The target is a eukaryotic UBC core domain-containing protein, and its site poses a mixed chemical problem. A helix presents leucine and phenylalanine side chains among several glutamates, while the neighbouring loops offer small nonpolar patches and exposed backbone. A binder has to cover the greasy surface without stranding polar groups away from water or a partner.

Target sequence: MSKVPRSFRLLEELEKGEKGMGPESCSYGLADGDDITMTRWNGTILGPPHSNHENRIYSLSIECGPNYPDAPPVLFFISKINLPCVSPKTGQVMPSEFHLLRDWKRSCTMEKILLELRKEMASPSNKRLPQPKEGSTFK

Starting minibinder, 87 residues: HRLSKEADITLLRVRIYVPKEYLKENKDSDNIELKEEAQRLLNSFSKKYAELVEKTKDGGGRDEFEKLYEENRKELYSFMDKVRAAQ

Predicted structure:
Amino acid sequence: MSKVPRSFRLLEELEKGEKGMGPESCSYGLADGDDITMTRWNGTILGPPHSNHENRIYSLSIECGPNYPDAPPVLFFISKINLPCVSPKTGQVMPSEFHLLRDWKRSCTMEKILLELRKEMASPSNKRLPQPKEGSTFK
Amino acid sequence: HRLSKEADITLLRVRIYVPKEYLKENKDSDNIELKEEAQRLLNSFSKKYAELVEKTKDGGGRDEFEKLYEENRKELYSFMDKVRAAQ
Repeated sequence: MSKVPRSFRLLEELEKGEKGMGPESCSYGLADGDDITMTRWNGTILGPPHSNHENRIYSLSIECGPNYPDAPPVLFFISKINLPCVSPKTGQVMPSEFHLLRDWKRSCTMEKILLELRKEMASPSNKRLPQPKEGSTFK
Repeated sequence: HRLSKEADITLLRVRIYVPKEYLKENKDSDNIELKEEAQRLLNSFSKKYAELVEKTKDGGGRDEFEKLYEENRKELYSFMDKVRAAQ
């Protein structure tokens, strides 16, 4: 009996991201080309129109640990953002505050997470939240 | 051009890792045929990686690189499908 390794999912996600077949509003790829275990990733989200995030490009770091995709990735915003599911101190997308990470399913992907975070930015309760100075970052 | 070459090299490195990880995760599996295929892919991809890096060192051989790159990808995805079917 054969076990399907973690790398099967990550290779498929990598190639989808490299081909640009995902939505134009979000992108992701390996943070370091030498990372053959595909653990550390960069993500970007274009802030949605008609929101205080509009036209800003948000950078994130994403870590797919050894138990991915059975366990969720860990995500940090690098670009400062005022969003309830993001720690104002560290930029971490807090699992208890974000449904895809709270109720993680192994069928979920990095692309789906980024799209859902963008949807959170556009929600009626969040789209008018005051935002930090554009270009500022969590330290 | 240079960025595209580096991305292709990264994908080749990852593709060597995939059959290597399969062999590690399934060392106790009784599916000898898949283990033998994974070992063959690991050996073949490692050799092809070294050859492709050498051929593209001075910037030549782009068409041959793309052909071998696509062939490598087809072999790996065929193997991955077999593993999923045997699960």

The structures and the changes in binding are all model predictions, not measurements. The binder meets the target mainly through its first and third helices. Each variant is compared with the reference, meaning the best design so far, which is initially the starting sequence.

## Variant 1: Glu21Val

Glu21Val, in the binder's first helix, ranks far worse. In the reference, Glu21 lies against target Pro5 and Ser7 and forms hydrogen bonds with both the side chain and the backbone of Ser7. Valine is shorter and has no polar atoms in its side chain, so the loss of those bonds is a likely cause. The model cannot place this variant reliably, and Glu21 stays.

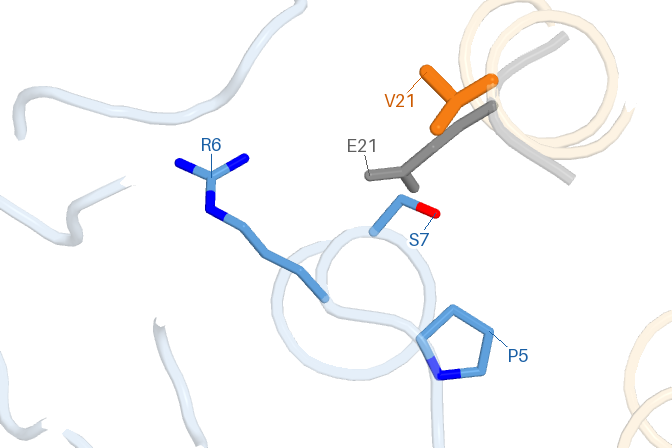
Glu21Val beside target Pro5, Arg6 and Ser7, with the old side chain in gray, the new one in orange and target residues in blue. Throughout, dashed lines are the polar contacts of just the one model drawn; the text goes by what most predictions agree on, which may be fewer bonds.

## Variant 2: Glu25Phe

One turn along the same helix, Glu25Phe gives a much poorer predicted binder. Glu25 only grazes target Lys3 and Pro5, so there is little contact to lose. The trouble may instead be fitting a rigid aromatic ring beside the target's N-terminal loop, though no dependable pose emerges to confirm this.

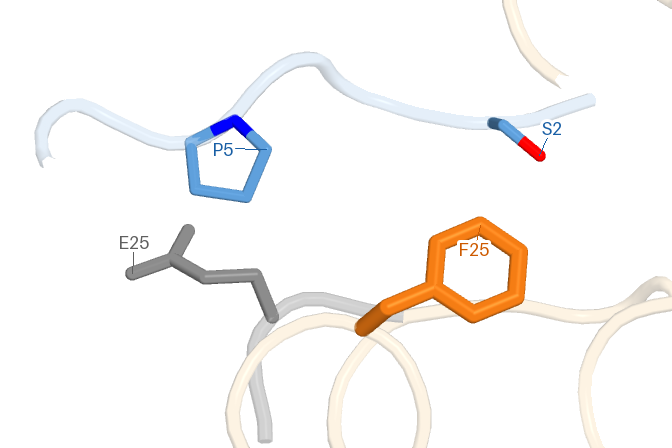
Glu25Phe near target Ser2 and Pro5, with the variant laid onto the earlier design's pose.

## Variant 3: Val14Leu

Val14Leu, in the first helix, leaves the ranking about the same. Valine rests against target Leu11 and Met38, whereas leucine keeps Met38 and exchanges Leu11 for Ile36. Nearby, binder Tyr17 and Tyr77 lose some packing while Glu25 and Arg84 gain some. This looks like an even trade between nonpolar arrangements, and the reference keeps valine.

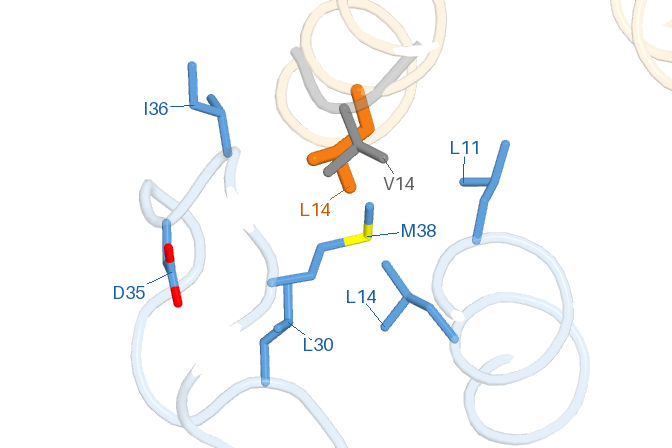
Val14Leu among target Leu11, Leu14, Ile36 and Met38.

## Variant 4: Tyr22Leu

The predicted effect of Tyr22Leu is strongly negative. From the first helix, Tyr22 covers target Ser2 and Pro5 and makes a hydrogen bond to Ser2. Leucine gives up both the flat ring and the hydroxyl, and the model finds no convincing arrangement for the complex. This substitution alone cannot tell which loss matters more.

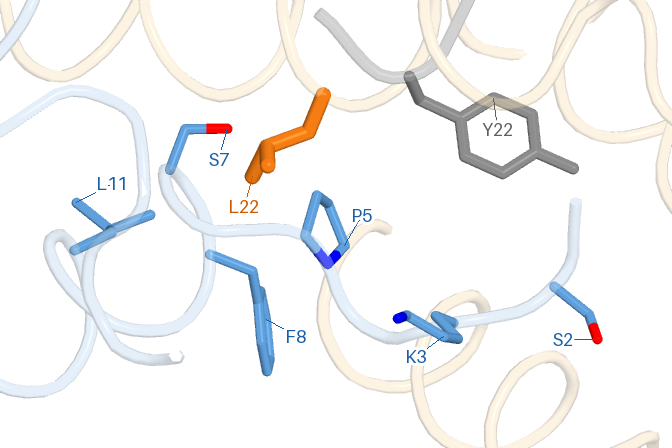
Tyr22Leu with target Ser2, Pro5, Ser7 and Phe8 nearby.

## Variant 5: Arg73Phe

Arg73Phe, in the third helix, ranks about level with the reference. Arg73 forms a salt bridge with target Glu15 but also sits near the positive charge of target Lys19. Phenylalanine simply leans on Glu15. Removing an attraction and a repulsion together may roughly cancel out, and the substitution is not kept.

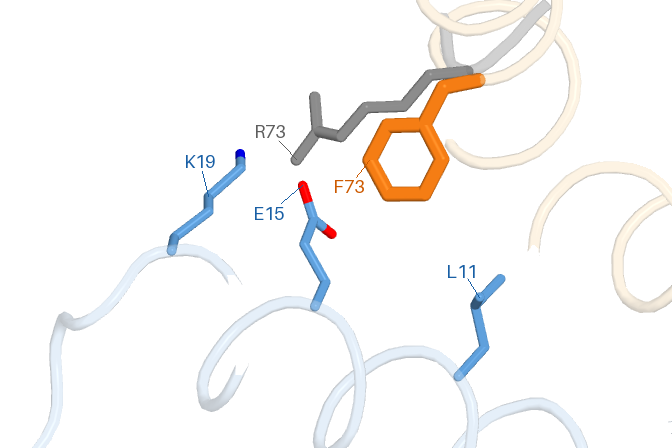
Arg73Phe facing target Leu11, Glu15 and Lys19.

## Variant 6: Glu21Lys

With Glu21Lys, the design is far less likely to bind, by the model. The glutamate can accept hydrogen bonds from target Ser7, whereas lysine is a donor and would bring a positive charge near target Arg6. No reliable pose is found, but the result suggests that length and polarity alone cannot replace the carboxylate.

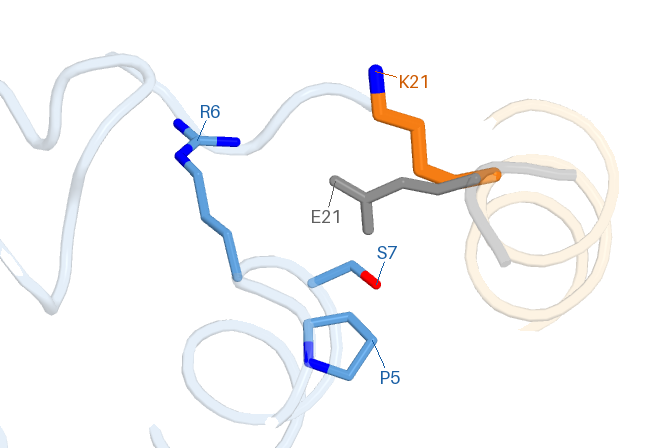
Glu21Lys next to target Pro5, Arg6 and Ser7.

## Variant 7: Met80Arg

Met80Arg, in the third helix, ranks far below the reference. Methionine fits its flexible, nonpolar chain against target Phe8, Leu11 and Glu12. Arginine would put a strongly hydrated charge on this largely hydrophobic patch, probably at a cost that nearby Glu12 cannot repay. The variant's placement is too uncertain to show new contacts.

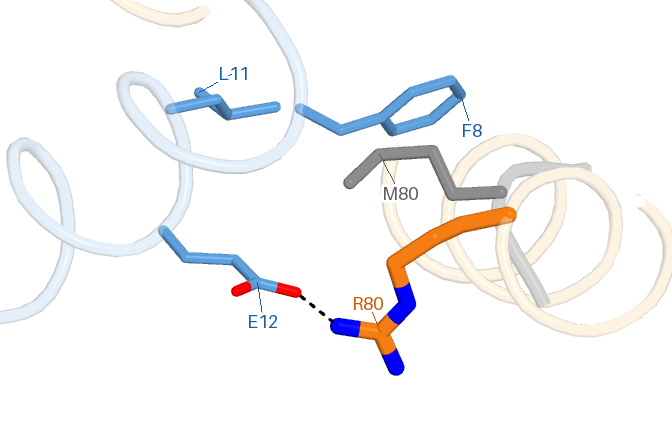
Met80Arg opposite target Phe8, Leu11 and Glu12.

## Variant 8: Tyr22Thr

Tyr22Thr is a poorer predicted binder. Threonine loses target Ser2 but keeps Pro5, touches Phe8, and forms hydrogen bonds with Ser7 and the Phe8 backbone. Other contacts along the first helix shift: binder Tyr17 leaves target Ser7 and Thr37, and binder Val18 moves from target Phe8 to Met38. The new polar bonds may explain why threonine does less harm than leucine, yet they apparently fall short of replacing the ring.

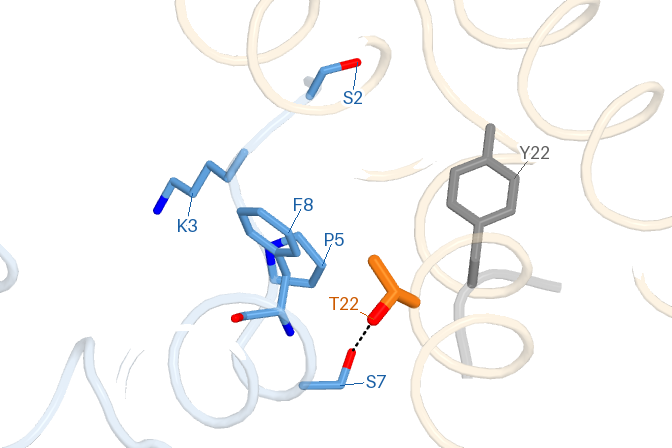
Tyr22Thr alongside target Ser2, Pro5, Ser7 and Phe8.

## Variant 9: His1Lys

His1Lys, at the binder's N-terminus, ranks better and becomes the reference. Neither residue holds a lasting contact with the target. Elsewhere, binder Arg15 gains packing against target Leu11, and binder Glu25 against target Pro5. These distant changes do not clearly explain the improvement.

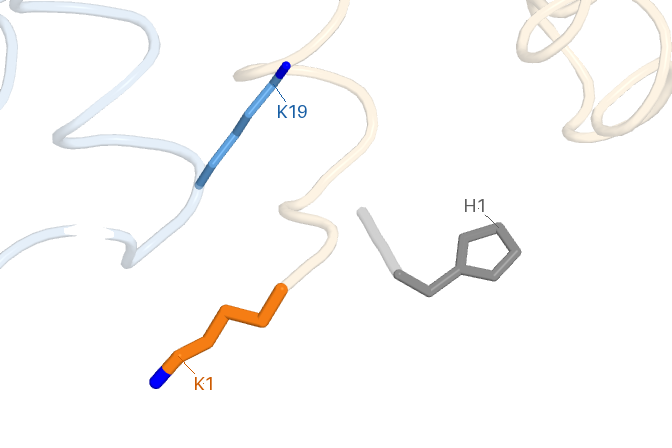
His1Lys and target Lys19, with the old binder laid onto the new pose.

## Variant 10: Glu21Trp

Glu21Trp has a large negative predicted effect. The glutamate's hydrogen bonds to target Ser7 cannot be reproduced by a bulky indole, and the model settles on no trustworthy pose. Small nonpolar, positive and aromatic replacements all fare badly here, which points to a need for a hydrogen-bond acceptor at the start of the target helix.

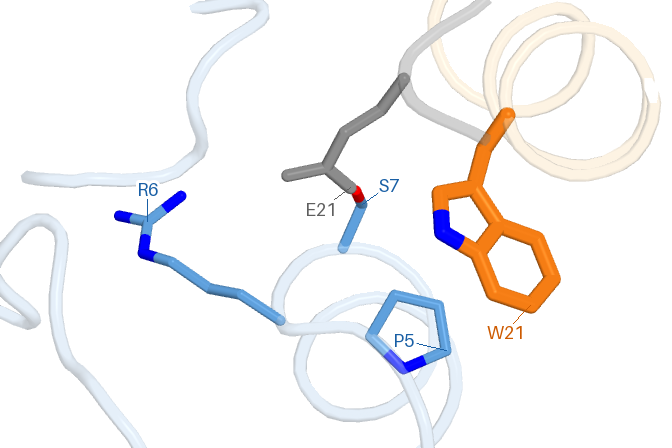
Glu21Trp close to target Pro5, Arg6 and Ser7.

## Variant 11: Ala7Thr, Tyr22Phe, Ile32Val

Together, Ala7Thr, Tyr22Phe and Ile32Val leave predicted binding essentially unchanged, and none is kept. In the first helix, Thr7 makes fuller contact with target Glu18 than alanine does, while position 32 in the second helix stays off the interface. Phe22 loses the hydrogen bond to target Ser2 but still covers Ser2 and Pro5. Set beside the leucine and threonine results, this suggests that the ring matters more than the hydroxyl, although the accompanying substitutions could mask a cost.

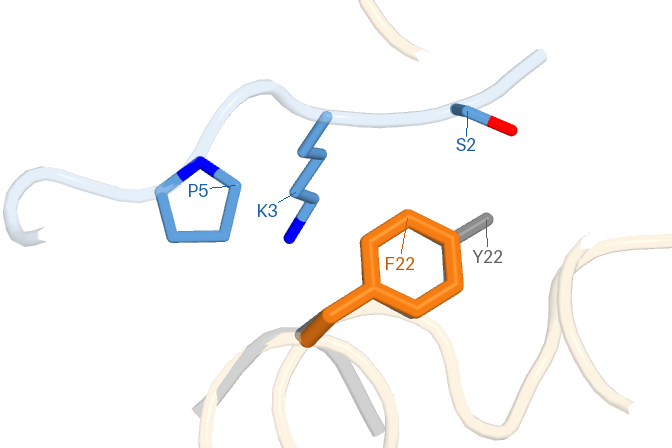
Tyr22Phe beside target Ser2, Lys3 and Pro5.

## Variant 12: Lys1His, Tyr17Leu, Arg84Met

The combination of Lys1His, Tyr17Leu and Arg84Met ranks far worse. Tyr17, in the first helix, spans target Ser7, Ile36 and Thr37, but leucine reaches only Ser7. In the third helix, Met84 loses arginine's salt bridge to target Glu12 and only brushes Val4. Binder Arg13 also loses its pairing with target Asp34, and His1 undoes an earlier gain. Any of these changes could contribute, and their shares cannot be separated.

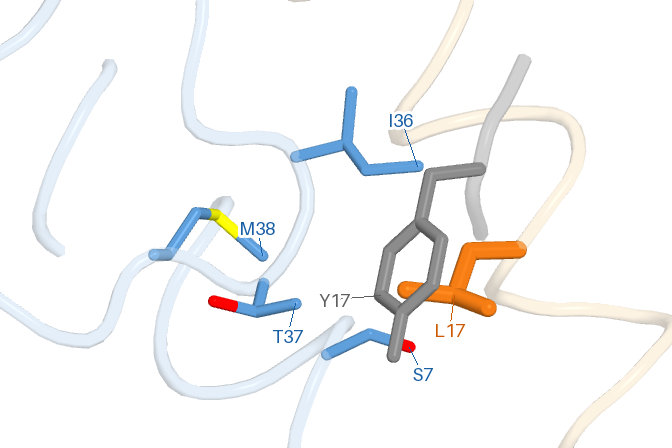
Tyr17Leu with target Ser7, Ile36, Thr37 and Met38.

## Variant 13: Glu25Val

Glu25Val yields a better predicted binder and joins Lys1 in the reference. The glutamate lies against target Pro5, whereas valine lies against Lys3. A compact nonpolar side chain may suit this edge of the interface because it is cheaper to shield from water than a carboxylate and needs less room than the phenylalanine tried earlier.

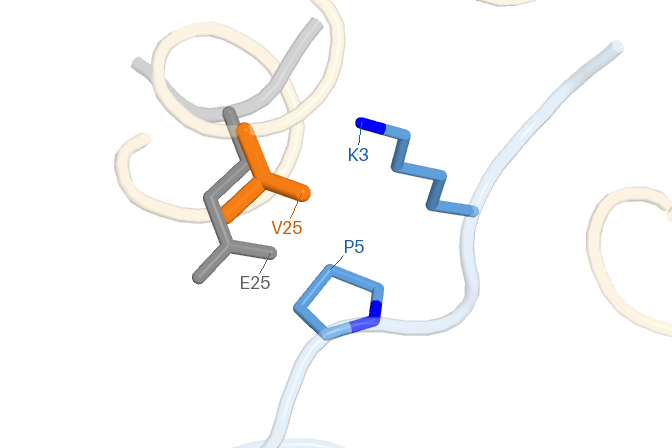
Glu25Val near target Lys3 and Pro5.

## Variant 14: Val83Leu

By the model, Val83Leu makes binding much less likely. Near the end of the third helix, Val83 nestles against target Val4 and Phe8. Leucine is also hydrophobic, but it is one carbon larger and branches farther out. The variant has no well-defined pose, which may mean that the space is too snug for this change of shape.

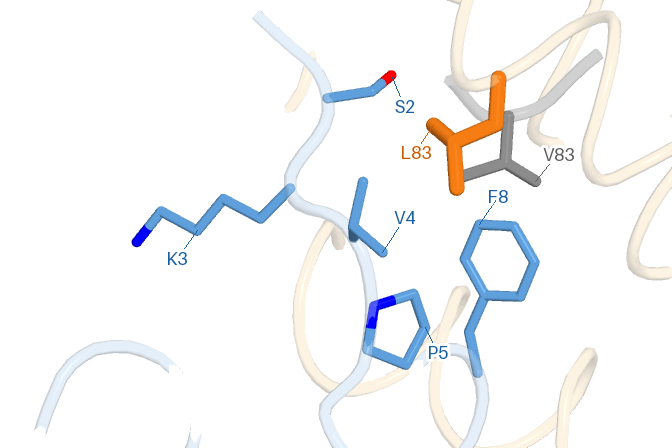
Val83Leu by target Val4, Pro5 and Phe8.

## Variant 15: Leu3Asn, Val25Glu, Arg84Asp

Leu3Asn, Val25Glu and Arg84Asp together rank far worse. In the binder's opening loop, Asn3 loses a faint contact with target Glu18, while Glu25 gives up valine's contact with target Lys3. Asp84 removes the salt bridge to target Glu12 and puts a like charge in its vicinity. Binder Arg2 gains bonds to target Glu18 and the Leu30 backbone, evidently without compensating. Both the charge reversal at 84 and the reversion at 25 are plausible contributors.

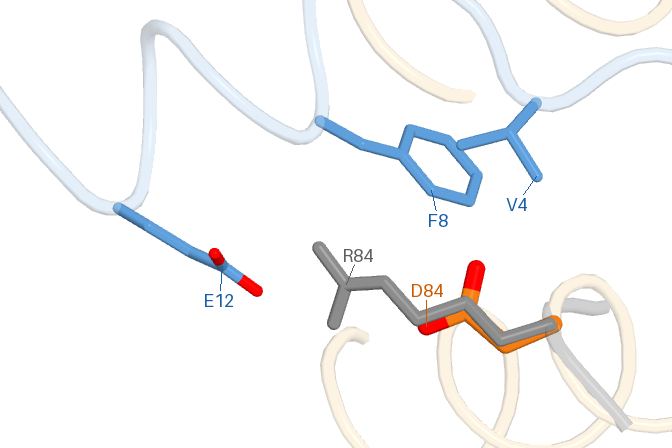
Arg84Asp facing target Val4, Phe8 and Glu12.

## Variant 16: Asn26Tyr

Asn26Tyr, late in the first helix, is a far poorer predicted binder. Asparagine sits against target Ser2 and Lys3 and forms a hydrogen bond with the Lys3 backbone. Tyrosine keeps that bond but rests on Pro5 instead. Around it, binder Tyr22 loses its bond to target Ser2, Val25 its contact with target Lys3, and Ser29 its bond to the target Met1 backbone. The larger ring seems to unsettle the fit along this whole loop.

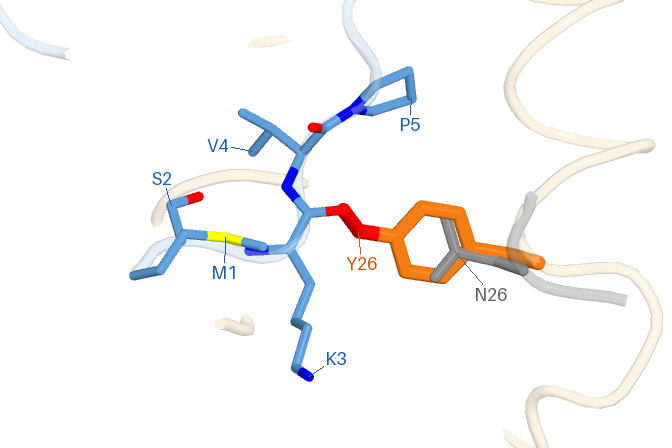
Asn26Tyr along target residues Met1 to Pro5.

## Variant 17: Arg15Gln, Asp58Asn, Phe65Ile

The predicted effect of Arg15Gln, Asp58Asn and Phe65Ile is strongly positive, and all three enter the reference. Arg15, in the first helix, touches target Leu11 and pairs with Glu15, while glutamine makes no persistent contact. Position 58 in a loop and position 65 in the third helix have no stable target contact before or after. Binder Leu3 gains packing against target Glu18, and binder Arg73 against Glu15. Removing Arg15 might ease crowding of positive charges around Glu15, but the contacts do not account for so large a gain, and no single substitution can be credited.

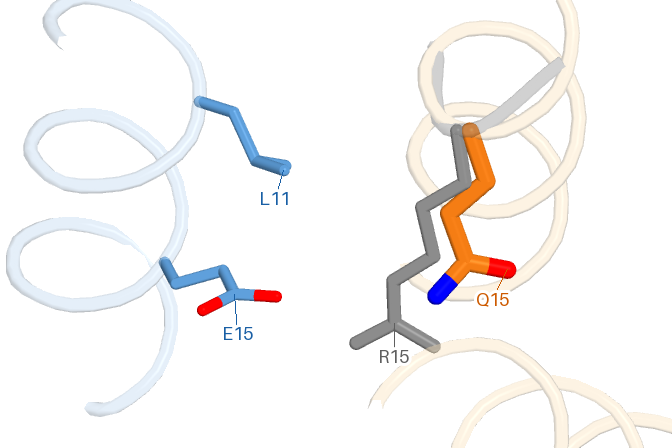
Arg15Gln with target Leu11 and Glu15.

## Variant 18: Leu12Ala

Leu12Ala makes no appreciable difference to the ranking. Although position 12 belongs to the first helix, neither side chain engages the target, which probably explains why trimming it is tolerated. Leucine stays.

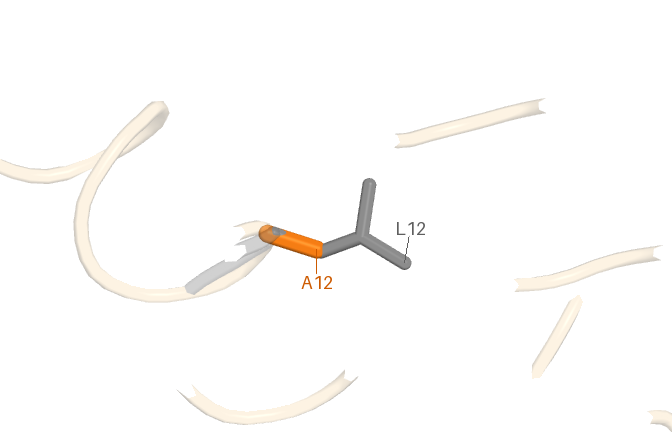
Leu12Ala, with no target residue close enough to be drawn.

## Variant 19: Asp30Asn, Tyr69Phe, Arg84Lys

With Asp30Asn, Tyr69Phe and Arg84Lys, the design ranks worse. Loop position 30 only skims target Met1 in either form. In the third helix, Tyr69 forms hydrogen bonds with target Glu15 and Lys19, whereas phenylalanine, lacking the hydroxyl, merely rests on Glu15. Lys84 preserves the salt bridge to target Glu12 but loses arginine's contact with Phe8. Either loss could matter, and this variant does not distinguish them.

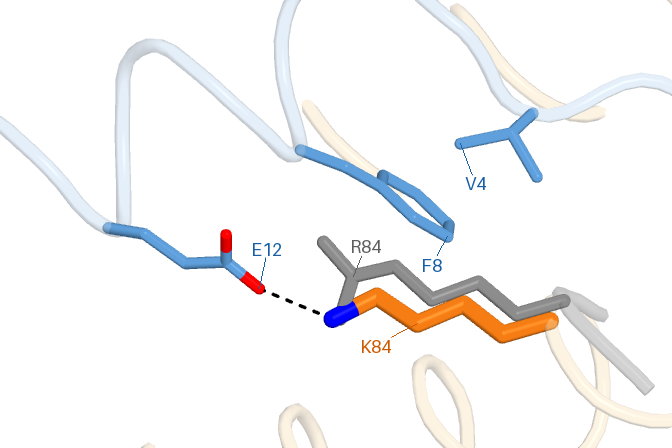
Arg84Lys beside target Val4, Phe8 and Glu12.

## The final design

The best design overall is variant 17, which carries His1Lys, Arg15Gln, Glu25Val, Asp58Asn and Phe65Ile. It ranks far better than the start, and its interface is predicted with confidence.

Final sequence: KRLSKEADITLLRVQIYVPKEYLKVNKDSDNIELKEEAQRLLNSFSKKYAELVEKTKNGGGRDEIEKLYEENRKELYSFMDKVRAAQ

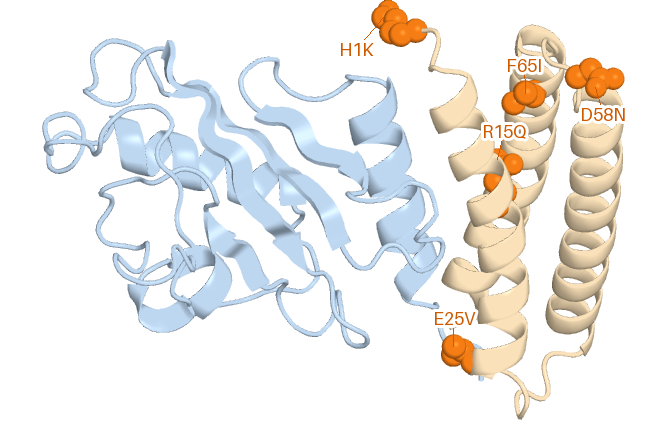
The whole final complex, with the target in pale blue, the binder in pale orange and the side chains that differ from the start as orange spheres.

## What this target wants

The predictions favor a close fit to the target's N-terminal loop and the start of its helix. On the binder, that means glutamate at 21 to bond with target Ser7, an aromatic ring at 22 over target Pro5, and compact valine at 25 with asparagine at 26 beside target Lys3. The hydrophobic patch of target Val4, Phe8 and Leu11 favors flexible methionine at binder position 80 and small valine at 83, while position 14 accepts valine or leucine against target Met38.

Evidence from combined substitutions, which is less certain, supports keeping binder Tyr17 across target Ile36 and Thr37, Tyr69 bonded to target Glu15 and Lys19, and Arg84 paired with target Glu12. Not every salt bridge appears necessary, since the best design does without the one from binder Arg15, and replacing Arg73 is neutral in the starting design. The predictions argue against removing the carboxylate at 21 or the ring at 22, placing a positive charge at 80, and adding bulk at 25, 26 or 83.